Scientist: The target is an MGMT family protein from Xanthomonadales.

Target sequence: MAATSSSDESTRRILAAVRAIPPGQVAGYGEVAHRAGLPGRARLAARVLAGNGDPELPWHRVLRADGRIAFPEGSAGYREQCQRLRAEGVRVEGGRVKRQRGPRDLDEAVWGPDSGA

Starting binder: SMRATRRLLERMARVLARHLGEREARELLADVREALRMLDELERMHRAGDPDFFHRYLPLMRYVDAINTGFRAWKRARRAAGLPDPDD

Co-folded model of the target and the binder:
Amino acid sequence: MAATSSSDESTRRILAAVRAIPPGQVAGYGEVAHRAGLPGRARLAARVLAGNGDPELPWHRVLRADGRIAFPEGSAGYREQCQRLRAEGVRVEGGRVKRQRGPRDLDEAVWGPDSGA
Amino acid sequence: SMRATRRLLERMARVLARHLGEREARELLADVREALRMLDELERMHRAGDPDFFHRYLPLMRYVDAINTGFRAWKRARRAAGLPDPDD
Repeated sequence: MAATSSSDESTRRILAAVRAIPPGQVAGYGEVAHRAGLPGRARLAARVLAGNGDPELPWHRVLRADGRIAFPEGSAGYREQCQRLRAEGVRVEGGRVKRQRGPRDLDEAVWGPDSGA
Repeated sequence: SMRATRRLLERMARVLARHLGEREARELLADVREALRMLDELERMHRAGDPDFFHRYLPLMRYVDAINTGFRAWKRARRAAGLPDPDD
């Protein structure tokens, strides 16, 4: 098995996992790596995001494991990530994202569309 | 800043290079060197006025934070195992 081929596949899987995070939701680097089939590879996920040139990649939805914004408060990076997250309805307080329940957790008694009737 | 980021990465590299018998130190050093390579490219983009600079800058700073987190965790694990401070 060629190592180059395996590395390209890991990159594709990580980017797909990031693109799959819906607006208004967030994931940690470890979660992204896990969803990409690469458990324990959080730093690899961060590297892949850093090396990707797609300006539409939703990098702002990826956080540290503790939910913190990884930029110093007052920096341009901090403001940019916070602005993008807040535009999507994500609450950011004291440099930390407040993880929200799913939009239907409280208003749905049962899983699925039939419960909405 | 990019200058402060470079100083941090270079400091980590100097420390890690003295501990290459440890697998985690080798893995962290590889990440530090990759981040330095990316920082070189980012500096070239900045000088060239590349409009994608900011969008490349932010994910790189996040990668540096992940590396620094791993570096601090490595030092904590050494302390818990009774090993000397790697900075000395």

Colleague: All structures and outcomes here are computed predictions, untested by experiment.

Scientist: The first trial is D52A, in the binder's helix 3, where Asp52 has no lasting contact with the target. What happens?

Colleague: Computed binding goes up, and this becomes the parent, the design that further mutations build on. Ala52 makes no lasting contact either, so the contacts don't explain the gain.

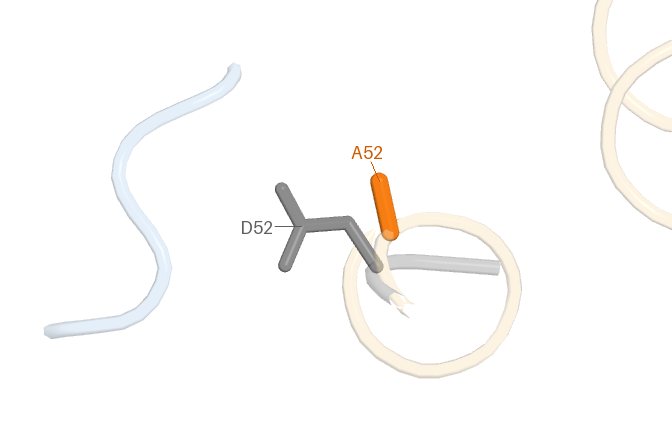
Binder mutation D52A, old side chain gray and new orange; target residues, blue in close-ups, are too distant to appear. Each close-up shows one of several predicted models, with close polar atoms joined by dashes; the text counts only contacts that most of the models share.

Scientist: Next come R62M and T69D. Binder Arg62 lies against target Tyr29, Ala70 and Phe71, hydrogen bonding to Tyr29 and the target's Val62 backbone. Binder Thr69 has no regular partner.

Colleague: The pair ranks better and is kept. Met62 nestles among target Tyr29, Trp59, Val62, Ala70 and Phe71, while Asp69 forms a salt bridge with target Arg64. That largely nonpolar pocket probably suits methionine better than a charge, though this trial can't divide the credit.

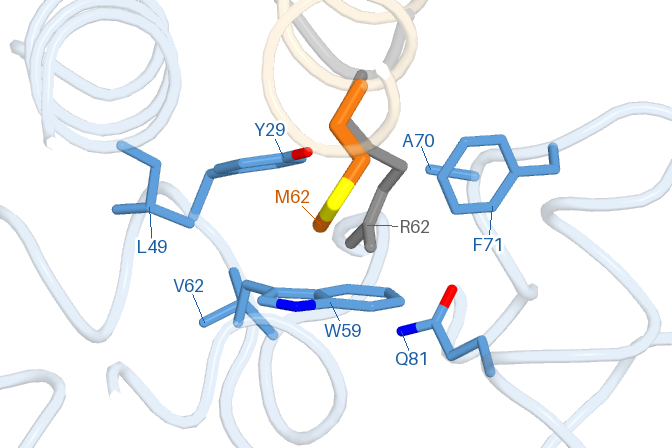
R62M among target residues including Tyr29, Trp59, Val62, Ala70 and Phe71.

Scientist: What about L28Q, E34R and M61Q? Binder Leu28, Glu34 and Met61 rest against target Arg43, Arg47 and Phe71, respectively.

Colleague: They are predicted to impair binding, so the parent stays. Gln28 only grazes Arg43, Arg34 puts a positive charge beside Arg47, and Gln61 still meets Phe71. Among other losses, binder Asp69 gives up its salt bridge. Charge repulsion is one plausible cause.

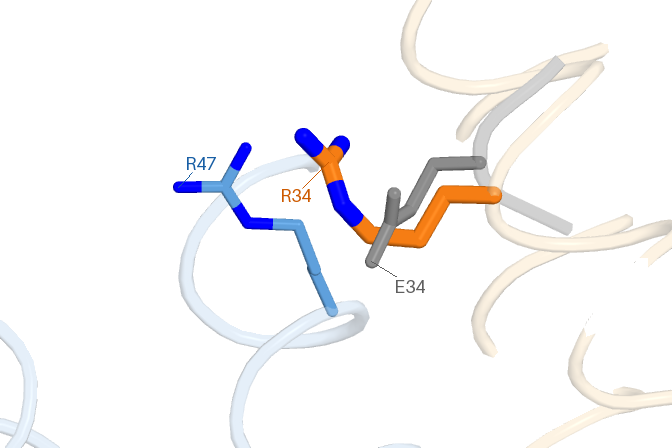
E34R beside target Arg47.

Scientist: And M62R alone? Binder Met62 currently touches target Tyr29, Trp59, Val62, Ala70 and Phe71.

Colleague: Computed binding goes down sharply, and methionine stays. Arginine keeps Tyr29 and Ala70 but loses the rest, and sits near the like charge of target Arg64. This suggests that nonpolar packing by Met62 drives the earlier gain.

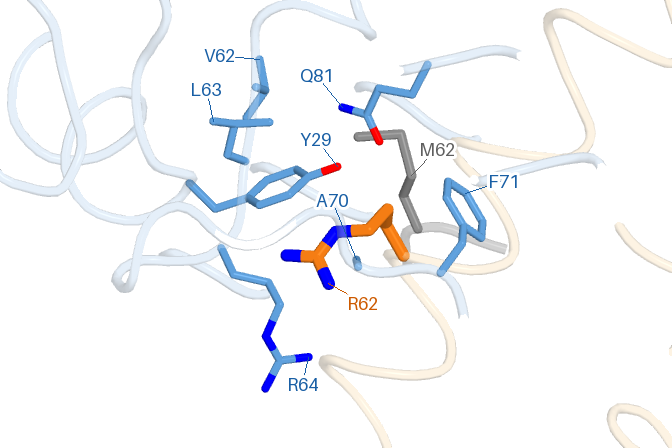
M62R with target Tyr29, Val62, Arg64, Ala70 and Phe71.

Scientist: Now H55R, L60F and N68L. Binder His55 hydrogen bonds to the backbone of target Gly53 and touches target Pro55. Binder Leu60 meets target Ala50, while binder Asn68 has no consistent contact.

Colleague: That design ranks worse and is dropped. Arg55 lies against target Pro55 and Trp59 without the hydrogen bond, Phe60 hardly reaches Ala50, and Leu68 finds no partner. The lost bond may matter, but its effect isn't isolated.

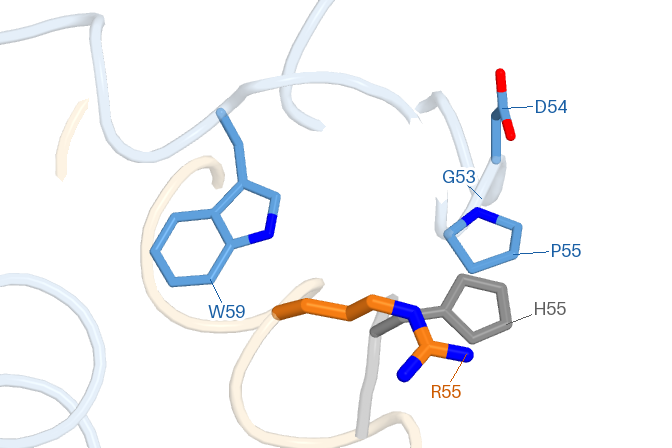
H55R near target Gly53, Asp54, Pro55 and Trp59.

Scientist: In the binder's helix 2, Asp31 forms a salt bridge with target Arg43. How does D31Y fare?

Colleague: It ranks far worse, so Asp31 remains. Tyrosine leans on Arg43 but cannot balance its charge. Binder Glu24 also loses its bridge to Arg43, and binder Met62 loses target Trp59 and Phe71. The charge pairing may therefore help seat the wider interface.

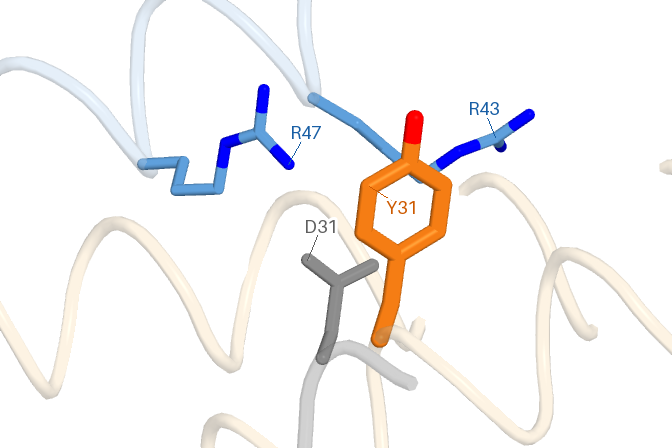
D31Y with target Arg43 and Arg47.

Scientist: What does P59L do? The binder's Pro59 sits against the target's Trp59.

Colleague: It is predicted to impair binding greatly and is discarded. Leucine reaches target Leu49 and Ala50 as well as Trp59, and other contacts appear nearby. However, binder Leu58, Met61 and Met62 lose target Glu80, Phe71 and Trp59, respectively. The larger residue seems to shift helix 3, trading away more valuable packing.

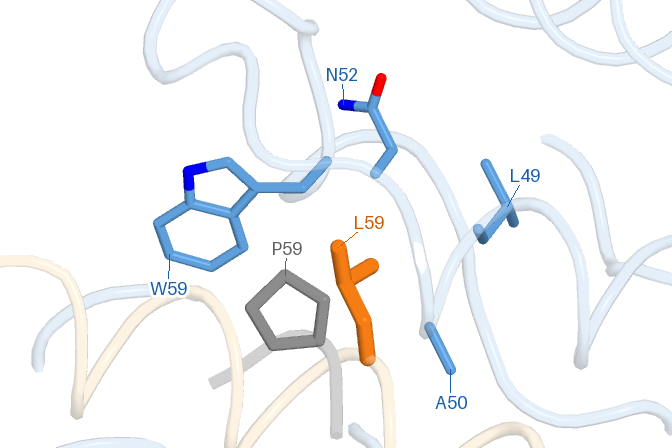
P59L with target Leu49, Ala50, Asn52 and Trp59.

Scientist: Next are E24Q and M61W. Binder Glu24 has that salt bridge to target Arg43, and binder Met61 touches target Phe71.

Colleague: Computed binding goes down, and neither is kept. Trp61 contacts target Phe71 and Pro72 and hydrogen bonds to the target's Ala70 backbone, but Gln24 lets go of Arg43. Losing the charge may outweigh those additions, or tryptophan may itself fit poorly.

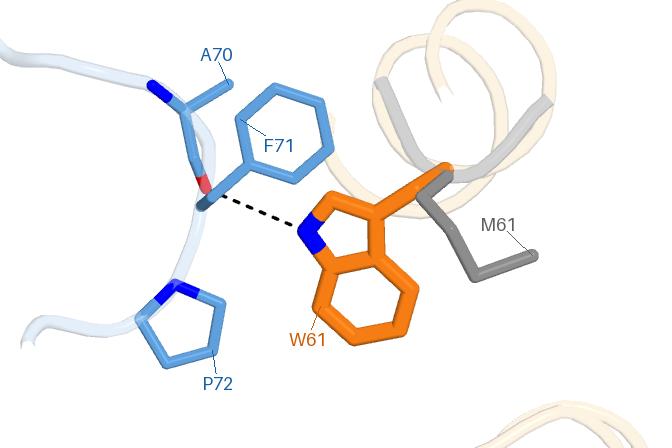
M61W beside target Ala70, Phe71 and Pro72.

Scientist: And A17E with H55R? Ala17, in the binder's helix 1, has no stable target contact, while binder His55 engages target Gly53 and Pro55.

Colleague: The pair ranks worse, leaving the parent in place. Glu17 gains no contact, and Arg55 keeps Pro55 but loses the bond to Gly53. Both trials containing H55R share that loss, which points toward histidine being useful, though neither tests it alone.

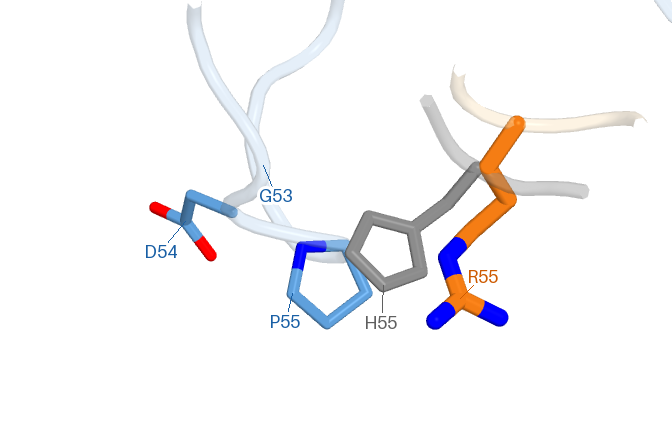
H55R with target Gly53, Asp54 and Pro55.

Scientist: Then L58V, M61V and Y63R. Binder Leu58 touches target Trp59, Phe71 and Glu80, binder Met61 shares Phe71, and binder Tyr63 covers target Ala46, Arg47 and Ala50.

Colleague: Computed binding goes down steeply, and the set is rejected. The binder can't be placed reliably, so there are no new contacts to describe. Shorter valines might leave gaps around the aromatic rings, and Arg63 might repel target Arg47.

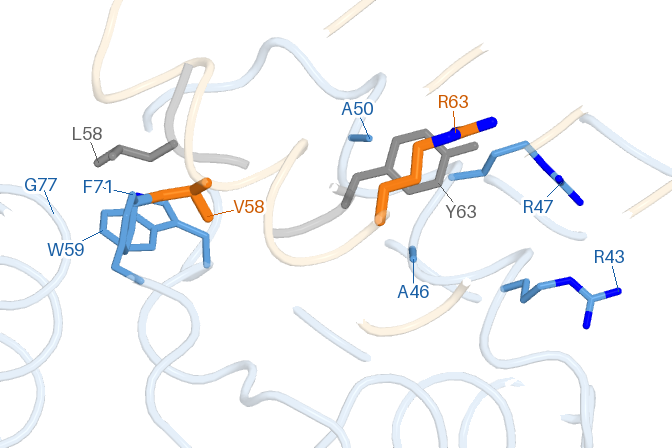
L58V and Y63R with target residues including Ala46, Arg47, Ala50, Trp59 and Phe71.

Scientist: What about L60P, where binder Leu60 rests on target Ala50?

Colleague: It ranks about the same, and the parent keeps leucine. Proline still meets Ala50, and binder Arg56 picks up target Gly53. Proline often disrupts helices, but this position appears to tolerate it.

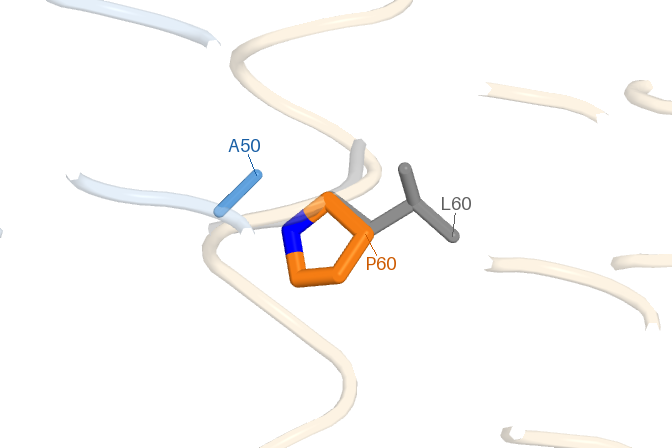
L60P next to target Ala50.

Scientist: Now R23E, E41A and A66V. Binder Arg23 and Glu41 lack persistent target contacts, and binder Ala66 just brushes target Arg43 and Ala46.

Colleague: Together they are predicted to improve binding, giving a new parent. Val66 fits against target Tyr29, Arg43 and Ala46, and binder Arg56 gains target Gly53, while Glu23 and Ala41 stay unengaged. Valine plausibly fills spare room, although the accompanying charge changes could contribute.

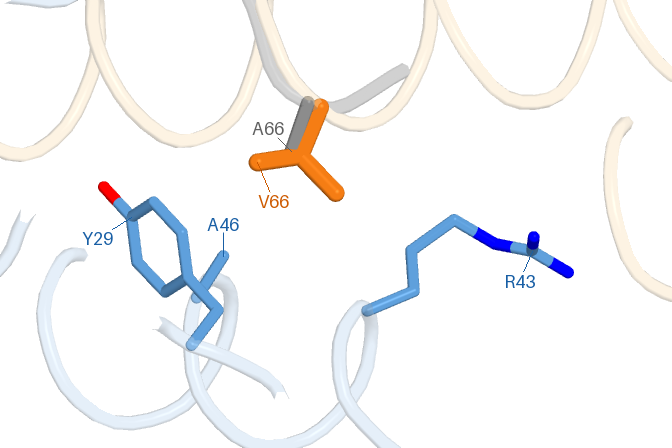
A66V with target Tyr29, Arg43 and Ala46.

Scientist: How do E27L and L60F compare with that parent? Binder Glu27 only skims target Arg43, and binder Leu60 now hardly meets target Ala50.

Colleague: Computed binding is essentially unchanged, and neither is adopted. Leu27 and Phe60 make the same faint contacts, so both positions are probably peripheral.

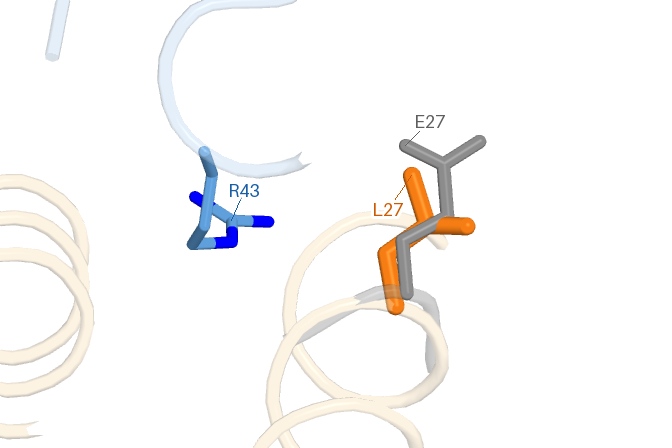
E27L near target Arg43.

Scientist: And M62V? In this parent, binder Met62 contacts target Tyr29, Trp59, Val62 and Phe71.

Colleague: The design ranks far worse, so Met62 is retained. The new valine touches only target Tyr29 and Ala70. Given the arginine result too, the pocket seems to need both nonpolar character and reach.

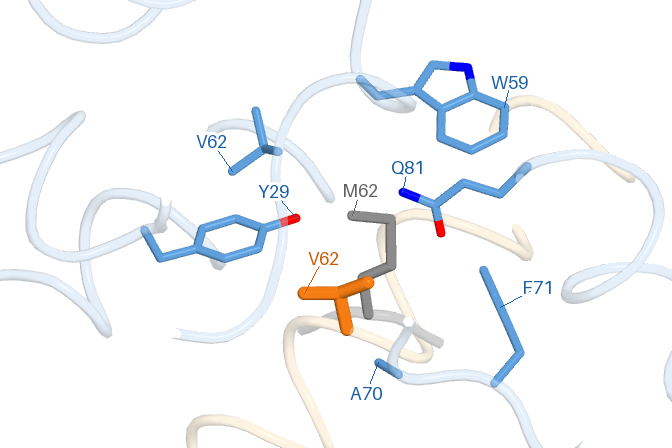
Binder mutation M62V among target Tyr29, Trp59, Val62, Ala70 and Phe71.

Scientist: Next, D31E, E34M and L60M. Binder Asp31 pairs with target Arg43, binder Glu34 lies along target Arg47, and binder Leu60 grazes target Ala50.

Colleague: These are predicted to impair binding and aren't carried forward. Each new residue only brushes its partner, and position 31 loses its salt bridge. Other contacts go too, including binder Leu28 with Arg43. Glutamate preserves the charge, so length may matter at 31, but removing the acid at 34 could also be responsible.

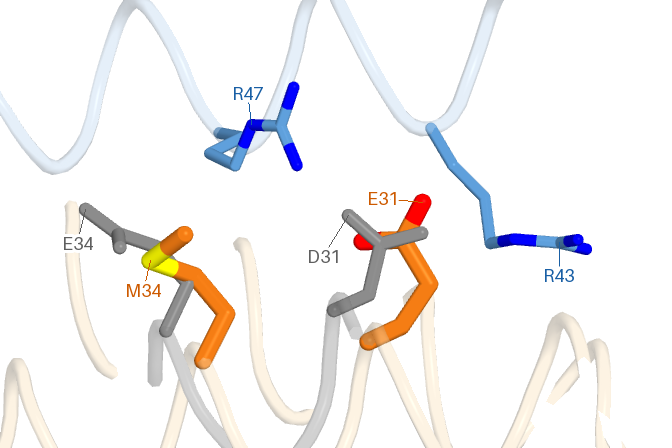
D31E and E34M beside target Arg43 and Arg47.

Scientist: What of N68A and D69T? In this parent, neither binder Asn68 nor Asp69 holds a target contact.

Colleague: The ranking hardly moves, so the parent stands. Ala68 has no partner, and Thr69 only skims target Ala117. The earlier salt bridge from Asp69 appears dispensable.

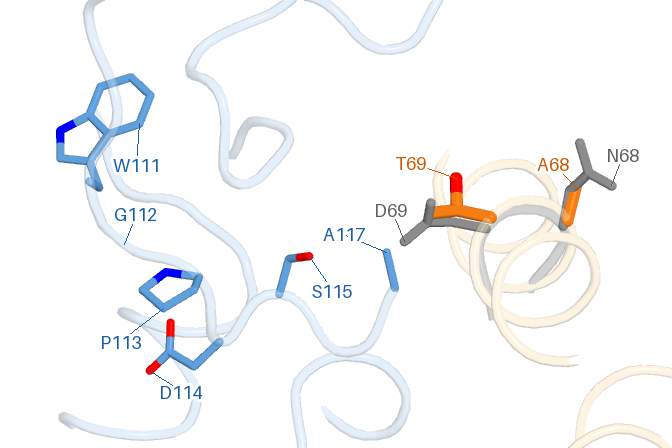
D69T and N68A near target residues including Trp111, Asp114 and Ala117.

Scientist: Which design is best overall?

Colleague: The one carrying R23E, E41A, D52A, R62M, A66V and T69D. It ranks far better than the start, and its interface is predicted with confidence.

Final binder: SMRATRRLLERMARVLARHLGEEEARELLADVREALRMLDALERMHRAGDPAFFHRYLPLMMYVDVINDGFRAWKRARRAAGLPDPDD

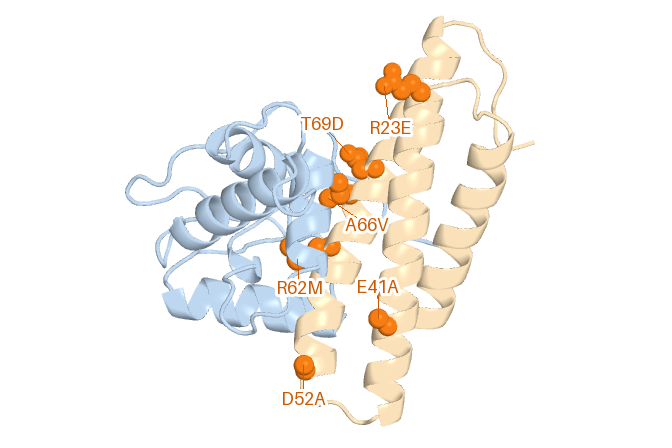
The final complex, with the target pale blue, the binder pale orange and side chains that differ from the start as orange spheres.

Scientist: So what does this target want from a binder?

Colleague: The predictions favor a closely fitted, mostly nonpolar face on helix 3. The clearest preferences are long, flexible methionine at binder position 62, reaching target Tyr29, Trp59, Val62 and Phe71, and compact proline at 59. Combined mutations give less direct support to binder Leu58 and Met61 around target Phe71, binder Tyr63 and Val66 around target Ala46, and binder His55.

On helix 2, they favor acids facing target Arg43 and Arg47, above all binder Asp31 and probably Glu24 and Glu34, with Leu28 alongside. Binder positions 27, 60, 68 and 69 look tolerant. They disfavor positive charges near the target's arginines, a short or charged residue at 62, and extra bulk that gains contacts by displacing established ones.